# Shaping a minibinder against a bacterial GP-PDE domain-containing protein

A protein surface that mixes oily side chains with charged ones poses a chemical problem. Covering the nonpolar groups is generally favorable, but a charge that loses its surrounding water needs a new partner. The site considered here, on a bacterial GP-PDE domain-containing protein, is such a mixture, and the binder is a helical miniprotein of 93 residues.

Target sequence: MKLISHRGNTSGPAPEQENSPSYIKEALDMGYDVEIDVWNINGSWFLGHDDPCYEIDFKFLNHAKLLCHAKNLAALDKMLAHTNIHCFWHQEDHYAITSEGYIVSYPGYEVTNRTICMKPELARPNLDCHGICSDYIALFRTKVEEPKGVGFNETR

Starting binder sequence: SKRALVYQFFRNLLAALLEVADEEGGDEDDKEDALYLVARFYEPNEDSDELDDDVFDDILEELAELFKNRPGLRRRLLRRARKAIRRFRRQQR

In silico complex, binder last:
Amino acid sequence: MKLISHRGNTSGPAPEQENSPSYIKEALDMGYDVEIDVWNINGSWFLGHDDPCYEIDFKFLNHAKLLCHAKNLAALDKMLAHTNIHCFWHQEDHYAITSEGYIVSYPGYEVTNRTICMKPELARPNLDCHGICSDYIALFRTKVEEPKGVGFNETR
Amino acid sequence: SKRALVYQFFRNLLAALLEVADEEGGDEDDKEDALYLVARFYEPNEDSDELDDDVFDDILEELAELFKNRPGLRRRLLRRARKAIRRFRRQQR
Repeated sequence: MKLISHRGNTSGPAPEQENSPSYIKEALDMGYDVEIDVWNINGSWFLGHDDPCYEIDFKFLNHAKLLCHAKNLAALDKMLAHTNIHCFWHQEDHYAITSEGYIVSYPGYEVTNRTICMKPELARPNLDCHGICSDYIALFRTKVEEPKGVGFNETR
Repeated sequence: SKRALVYQFFRNLLAALLEVADEEGGDEDDKEDALYLVARFYEPNEDSDELDDDVFDDILEELAELFKNRPGLRRRLLRRARKAIRRFRRQQR
């Protein structure tokens, strides 16, 4: 299961740091995938949830562990032209599809093994899914990495 | 900013509840319960400059119900939640 930091958060929301390039790099360095909010405004690229906040070079998006949430049509269109960028469009729909064929679920909706569950902290999904994207991803890493009842049959 | 105080309250509340769970021998389900409570109250208030007294009463009421079958843990969680609420009220003035 992929553990995806929401906007660079690991231990809760941090509105003043979310989507900043340095904050995202910190989450990547901790071993998380990262979901980021991406804008294209007149050919320039920005990160930010409600508004474009942090101007970036387009090469920033060329990273295997980034999941790029397009915030406007121009960003989506241009990212889809690059097969090495994993991107998607999602607003309020129960489900969306990513450029790599995964399902993104709105919080509180059913999940499958192909689903990335958004904000599992809001609805307690079955964690038998492709990945989770959370502001509290460090708490979920602890839960996943400490499985119960495993120690008596591991002889190999 | 007042908005910063609101998010800091919820961040402090979660940290306090998780600390109590660790101290009282709570498991990962207890921590998940605390996370669900805090996240569900934070989400509708993430853009707010202030919190109404009704929000605090609802937090305490839901926390008490959520841990009703673990009275020792519940008592410690409620004590820490009330402490966080008092701290926030002083800062909001």

All structures and binding outcomes described here are computed, and none is measured.

In the starting model, the binder's first helix lies against the target's Pro13, Pro15 and Tyr136. Its second helix crosses the target's Glu121, Leu122, Leu139 and Phe140, among the positive charges of Lys119, Arg124 and Lys143. Each step makes one or more substitutions in the parent, meaning the best design so far.

## The middle of the second helix

What happens when binder leucine 35 changes to tyrosine?

The variant is a far poorer predicted binder, and leucine stays. Leu35 nestles among the target's Glu121, Tyr136, Leu139 and Phe140, whereas the tyrosine variant has no reliable modelled placement. A plausible reading is that this hollow cannot take a larger, rigid ring with a polar tip.

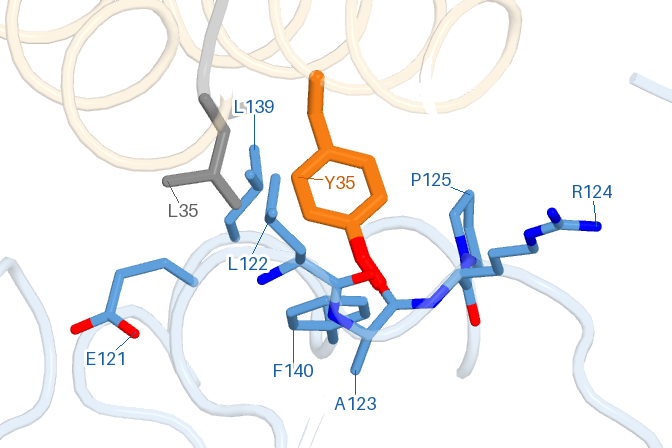
Leucine 35 to tyrosine, with the old side chain in gray, the new one in orange, and target residues including Glu121, Leu139 and Phe140 in blue. In every panel, a dashed line is a polar contact in that particular model; only those that persist from model to model count as bonds in the text.

How does the binder fare with the neighboring substitution, tyrosine 36 to tryptophan?

It comes out behind in the prediction, so the parent stands. Tyr36 rests against the target's Leu122 and Arg124. With tryptophan the binding arrangement becomes uncertain, perhaps because the broader ring system fits poorly beside them.

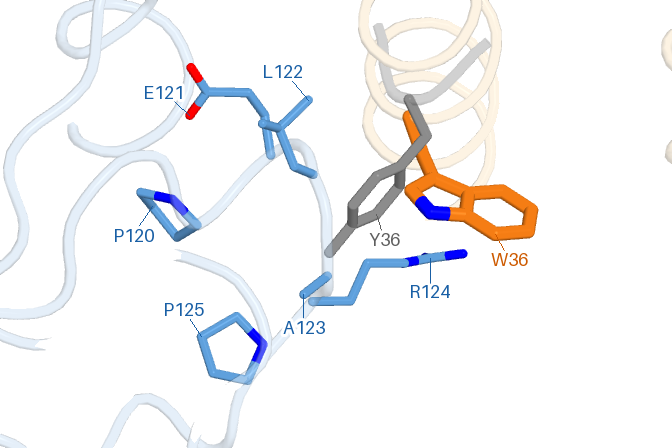
Tyrosine 36 to tryptophan, near target Glu121, Leu122 and Arg124.

## The start of the second helix

What does changing binder glutamate 28 to leucine do?

Predicted binding is about the same, and the substitution is not kept. Glu28 only grazes the target's Thr142 and Lys143, while leucine leans on Lys143 and Glu146. Added contact with these charged residues apparently brings no net benefit.

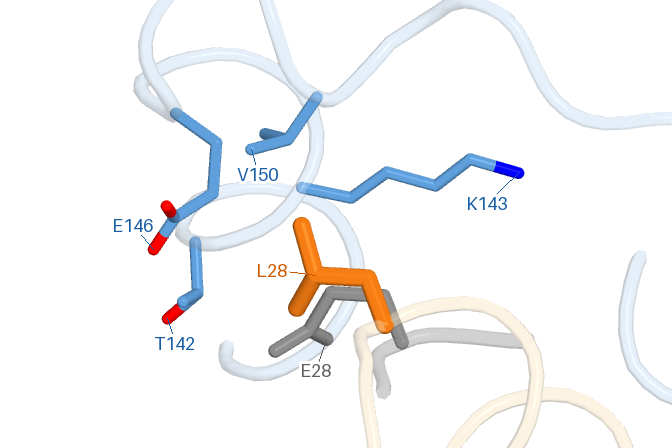
Glutamate 28 to leucine, beside target Thr142, Lys143 and Glu146.

And glutamate 28 to isoleucine?

This is a better predicted binder and becomes the parent. Ile28 sits against the target's Leu139, Thr142 and Lys143. The binder's Lys31 also gains contact with target Leu139, and its Glu32 settles against target Lys143. Since leucine removes the same charge without benefit, shape probably matters: isoleucine branches nearer the backbone and reaches the nonpolar Leu139.

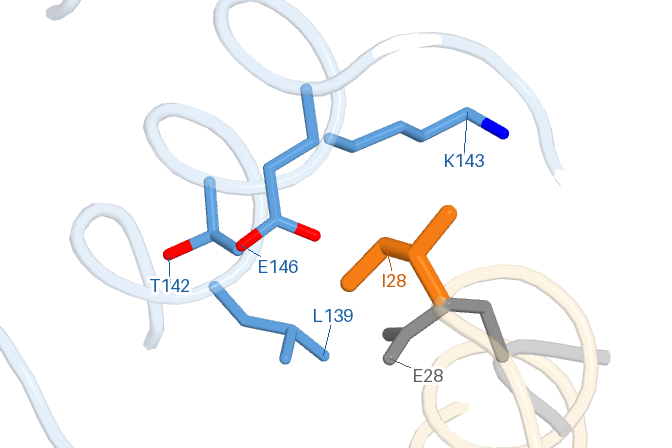
Glutamate 28 to isoleucine, beside target Leu139, Thr142 and Lys143.

## The helices behind the binding face

In the binder's third helix, what follows from phenylalanine 67 to glutamate?

The substitution is expected to hurt greatly and is discarded. Phe67 makes only glancing contact with the target's Arg156, yet the variant cannot be placed with confidence. So faint a contact does not explain the loss. Replacing an aromatic ring with a charge may instead disturb the binder's own fold.

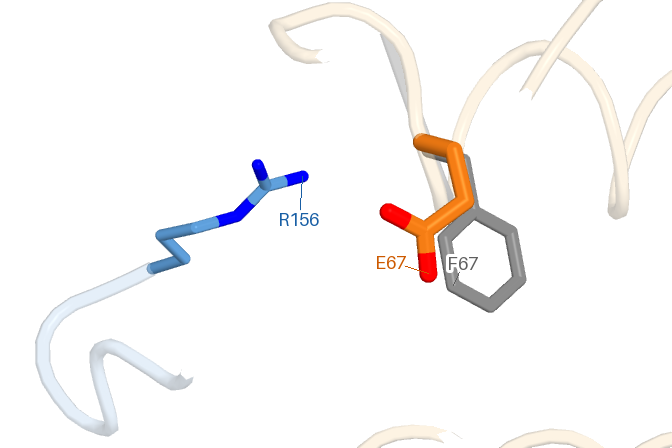
Phenylalanine 67 to glutamate, overlaid on the parent's pose near target Arg156.

What about leucine 77 to valine, in the binder's fourth helix?

The prediction is essentially level, so leucine remains. Neither side chain has a lasting contact with the target. Elsewhere, binder Arg11 gains a hydrogen bond to the backbone of target Gly12, and binder Tyr36 trades the target's Leu122 and Ala123 for Glu121, with no evident net effect.

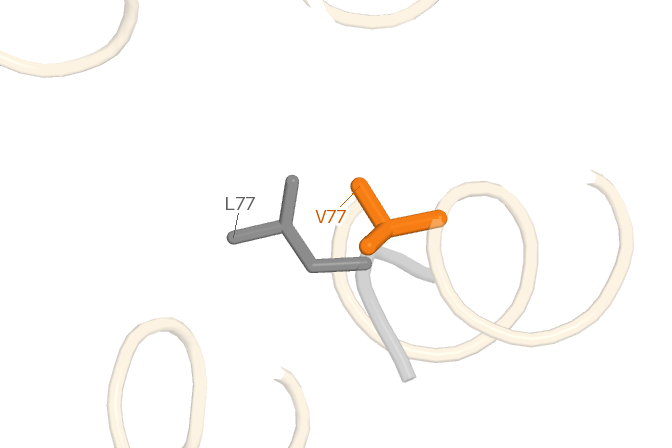
Leucine 77 to valine, with no target residue near enough to draw.

## Across the face of the first and second helices

How do aspartate 29 to tryptophan and leucine 35 to arginine act together in the binder?

The pair comes out far behind in the prediction and is dropped. In the parent, Asp29 forms a salt bridge with target Lys143, and Leu35 occupies the largely nonpolar hollow. The variant has no dependable docking arrangement. Burying arginine's charge is a likely cost, consistent with the hollow's apparent intolerance of tyrosine, but removing the aspartate could also contribute.

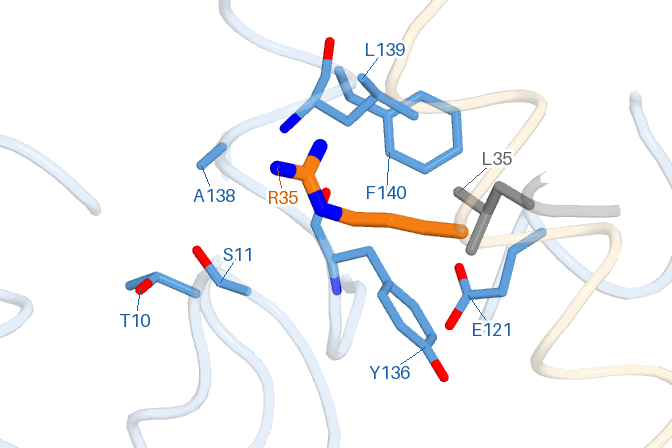
Leucine 35 to arginine, overlaid on the parent's pose among target Glu121, Tyr136, Leu139 and Phe140.

What if the binder takes both leucine 14 to methionine and arginine 40 to methionine?

The result is a poorer predicted binder, and neither is kept. Met14, in the first helix, meets target Tyr136 as leucine does. In the second helix, Met40 loses arginine's light touch on target Leu122, while Ile28 gains contact with target Glu146. These small shifts do not clearly explain the decline.

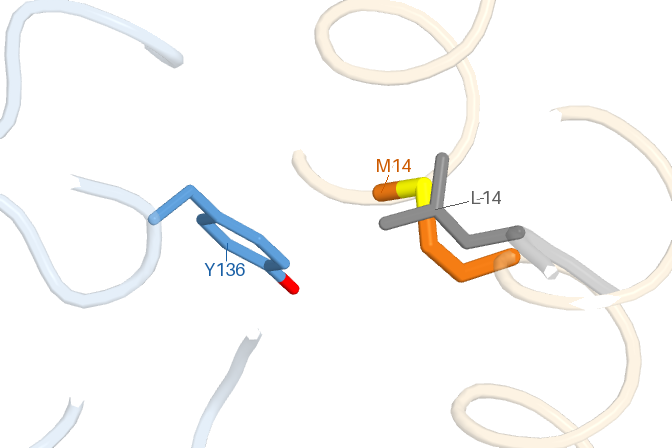
Leucine 14 to methionine, next to target Tyr136.

Where does changing binder lysine 31 to arginine lead?

It leaves the design far behind in the prediction, so lysine stays. Lys31 lies against target Leu139, presumably through its hydrocarbon stem, and the arginine variant finds no trustworthy position on the target. Both residues are positive, which suggests that arginine's broad, flat tip is the difficulty.

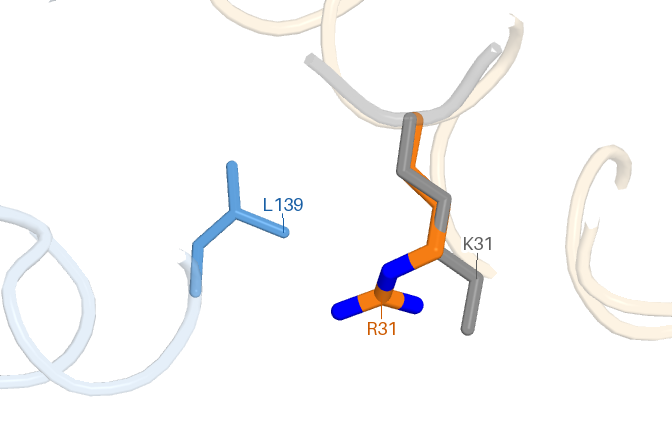
Lysine 31 to arginine, next to target Leu139.

What comes of pairing tyrosine 7 to arginine with glutamate 32 to phenylalanine in the binder?

Together they are expected to hurt, and the parent is retained. Arg7 preserves the first helix's contact with target Pro15. Phe32 gives up the salt bridge to target Lys143 and lies against Leu139, Phe140 and Lys143.

Elsewhere, binder Arg11 gains contact and a backbone hydrogen bond with target Gly12, and binder Glu46 pairs with target Lys119. However, Ile28 loses the target's Leu139, and Tyr36 loses the target's Leu122. The new ring may crowd its neighbors, though its effect cannot be separated from that of Arg7.

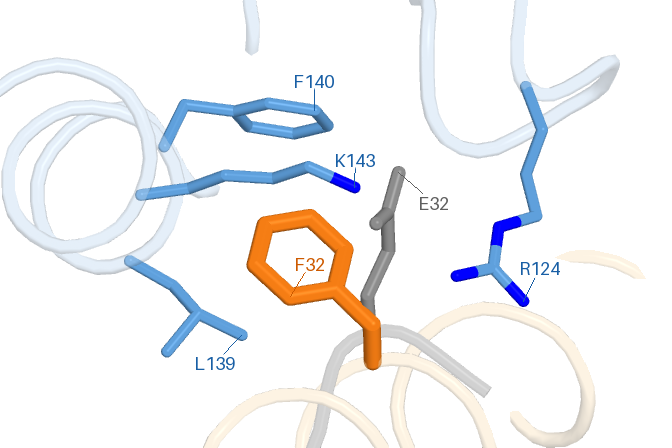
Glutamate 32 to phenylalanine, near target Leu139, Phe140 and Lys143.

## Facing the target's Lys119, Leu122 and Arg124

How does the binder respond to aspartate 33 to glutamine?

It becomes a much poorer predicted binder, and aspartate is kept. Asp33 forms a salt bridge with target Arg124, whereas the variant's placement is unresolved. Glutamine can make hydrogen bonds but is neutral and longer, so the missing charge pair is a likely cause.

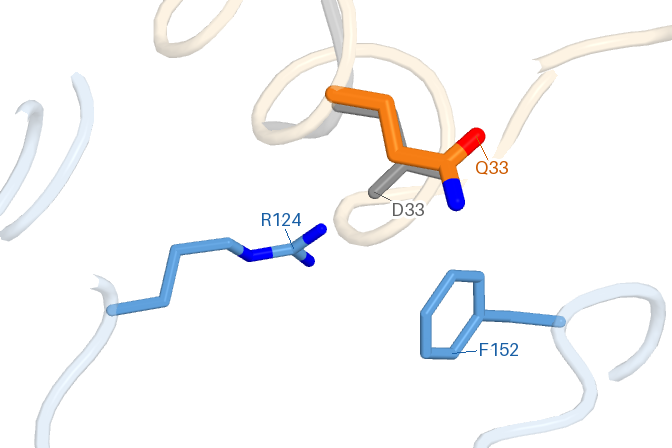
Aspartate 33 to glutamine, overlaid on the parent's pose near target Arg124 and Phe152.

What happens when binder tyrosine 36 to tryptophan is combined with glutamate 43 to alanine?

The combination comes out behind in the prediction and is set aside. Trp36 retains target Arg124 but loses Leu122 and Ala123. Ala43 cannot make glutamate's salt bridge to target Lys119 and scarcely reaches Leu122. Tryptophan alone is already unfavorable in the starting design, so alanine's share is uncertain.

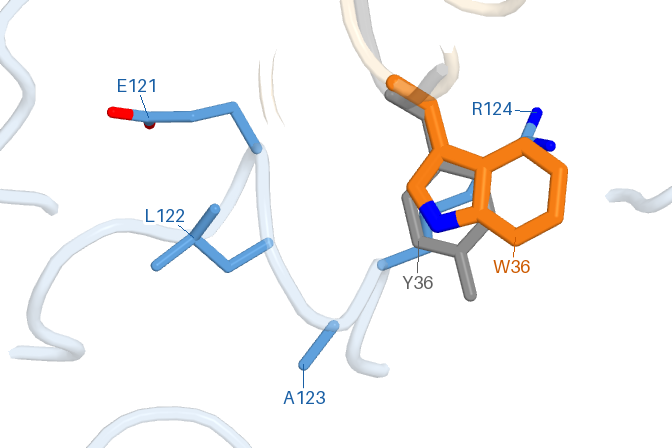
Tyrosine 36 to tryptophan, beside target Leu122, Ala123 and Arg124.

And binder glutamate 43 to aspartate, by itself?

This is expected to hurt badly, so glutamate remains. Glu43 reaches both Lys119 and Leu122 on the target, while Asp43, one carbon shorter, holds neither. Binder Tyr36 also loses target Ala123, binder Pro44 replaces Tyr42 against target Pro13, and binder Asn45 gains a hydrogen bond to target Arg7. Because the alanine-containing variant also lacks the salt bridge yet suffers less, aspartate may additionally distort this end of the helix.

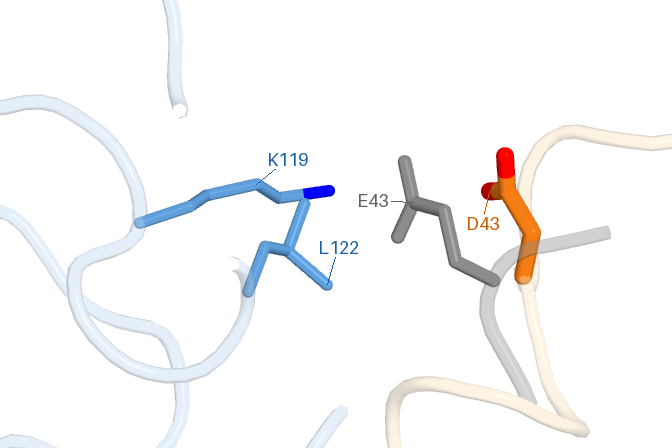
Glutamate 43 to aspartate, near target Lys119 and Leu122.

## The supporting helices and the edges of the site

What is the effect of phenylalanine 56 to leucine with arginine 80 to alanine, in the binder's third and fourth helices?

The pair comes out ahead in the prediction, and both pass into the new parent. Neither position steadily contacts the target before or after. In the first helix, however, Tyr7 gains a hydrogen bond to target Glu16, and Arg11 gains one to the backbone of target Gly12. A subtle repacking of the helices could be responsible, but neither substitution can be credited alone.

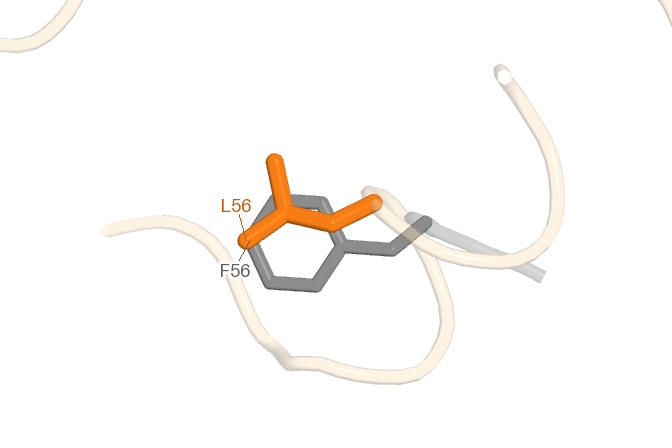
Phenylalanine 56 to leucine, with no target residue close enough to show.

How does the binder fare with alanine 4 to aspartate plus aspartate 33 to glutamate?

It is a poorer predicted binder, and both are dropped. Where Ala4 merely brushes target Glu16, Asp4 puts a negative charge close to it. Glu33 keeps the salt bridge to target Arg124. Binder Tyr7 shifts its hydrogen bond from Glu16 to the backbone of target Pro13, and Arg11 loses its bond to target Gly12. Repulsion at position 4 is a reasonable suspect, although the longer acid at 33 may also matter.

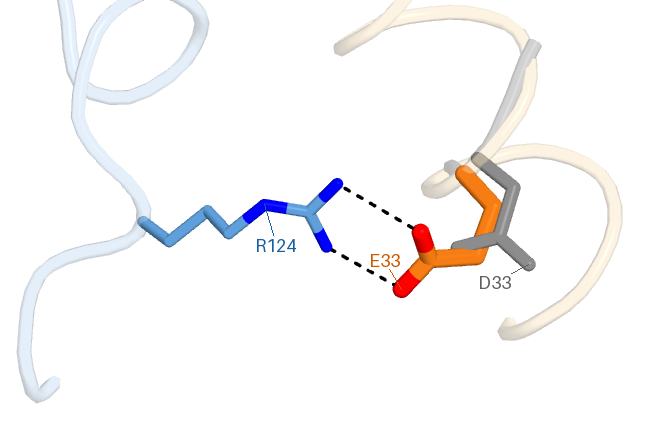
Aspartate 33 to glutamate, next to target Arg124.

What if the binder takes alanine 4 to arginine, glutamate 32 to methionine, glycine 72 to arginine and arginine 87 to alanine at once?

The set is expected to help greatly, and this variant becomes the parent. Arg4 forms a salt bridge with target Glu16, which alanine hardly reaches. Met32 exchanges a salt bridge to target Lys143 for close contact with Leu139, Phe140 and Lys143. Phenylalanine reaches the same residues, but flexible methionine may fit more easily, and here Ile28 keeps its hold on Leu139. Positions 72 and 87, in the fourth helix, make no lasting target contact either way. This step cannot divide the credit among the substitutions.

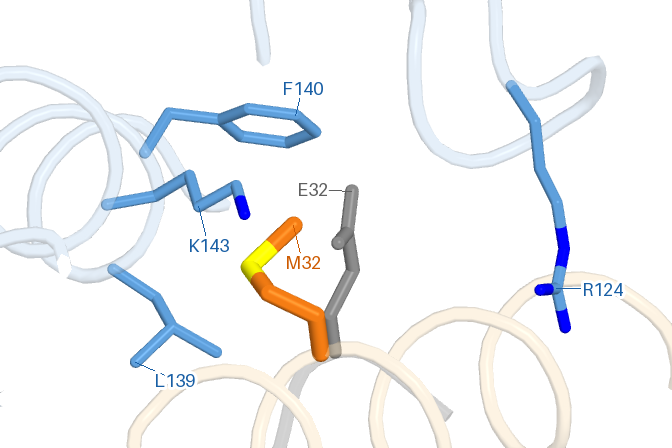
Glutamate 32 to methionine, among target Leu139, Phe140 and Lys143.

What does valine 20 to alanine do in the binder's first helix?

Predicted binding hardly changes, and valine stays. Neither residue engages the target consistently, and the binder appears to tolerate the smaller side chain.

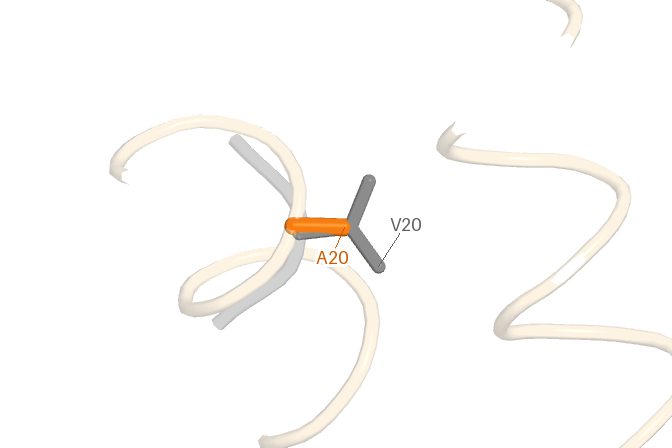
Valine 20 to alanine, with no target residue within drawing range.

What follows from changing binder arginine 4 to alanine and methionine 32 to glutamate, while Arg72 and Ala87 remain?

The variant falls far behind in the prediction, so the parent stands. Ala4 loses the salt bridge to target Glu16. Glu32 pairs with target Lys143 again but no longer covers Leu139 and Phe140, and binder Asp29 loses its own bridge to that lysine. Binder Tyr7 gains contact with Glu16, evidently without compensating. This reversal indicates that Arg4 and Met32, taken together, matter greatly, without showing which matters more.

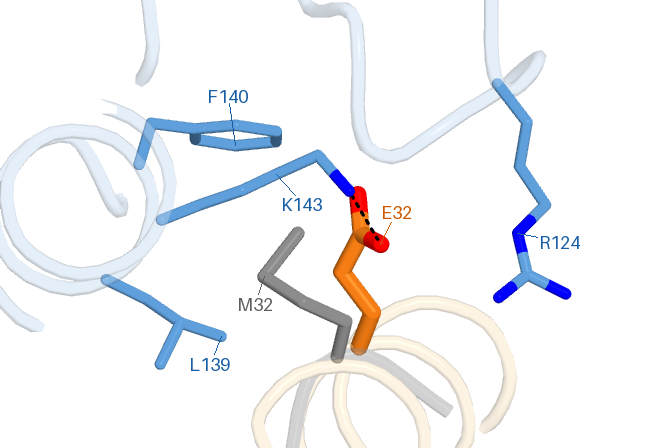
Methionine 32 to glutamate, near target Leu139, Phe140 and Lys143.

## The whole interface

The best design overall is a far better predicted binder than the start, and its interface is modelled with confidence. It carries alanine 4 to arginine, glutamate 28 to isoleucine, glutamate 32 to methionine, phenylalanine 56 to leucine, glycine 72 to arginine, arginine 80 to alanine and arginine 87 to alanine.

Final binder sequence: SKRRLVYQFFRNLLAALLEVADEEGGDIDDKMDALYLVARFYEPNEDSDELDDDVLDDILEELAELFKNRPRLRRRLLRAARKAIRAFRRQQR

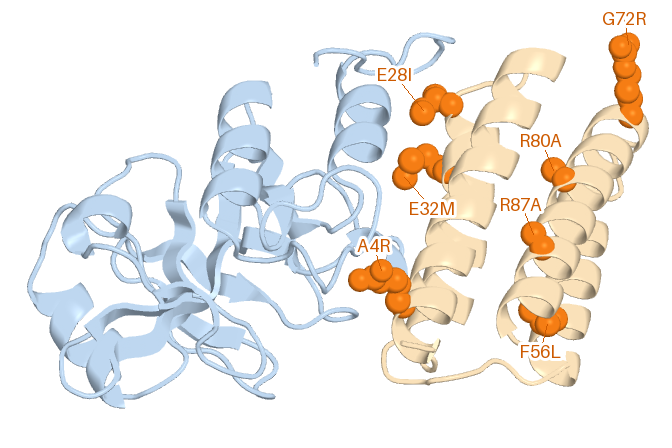
The final complex, with the target in pale blue, the binder in pale orange, and side chains that differ from the start as orange spheres.

The predictions favor a second helix that covers the target's Leu139 and Phe140 region with well-fitted hydrocarbon: leucine at binder position 35, isoleucine at 28 and probably the stem of lysine at 31. They also favor methionine at 32 together with arginine at 4, opposite target Glu16. Along the second helix, they prefer Asp33 and Tyr36 facing target Arg124, and glutamate at 43. That glutamate still meets target Leu122 in the final model, although its earlier bridge to Lys119 is absent. The binder's Tyr7, Arg11 and Leu14 hold the first helix against the target's Gly12 to Pro15 loop and Tyr136.

The predictions disfavor bulky or charged replacements at binder position 35, tryptophan at 36, glutamine at 33, glutamate in place of Phe67, and probably an acid at 4. They also warn against assuming that a substitution is safe because it preserves charge, since arginine at 31 and aspartate at 43 are both expected to hurt greatly.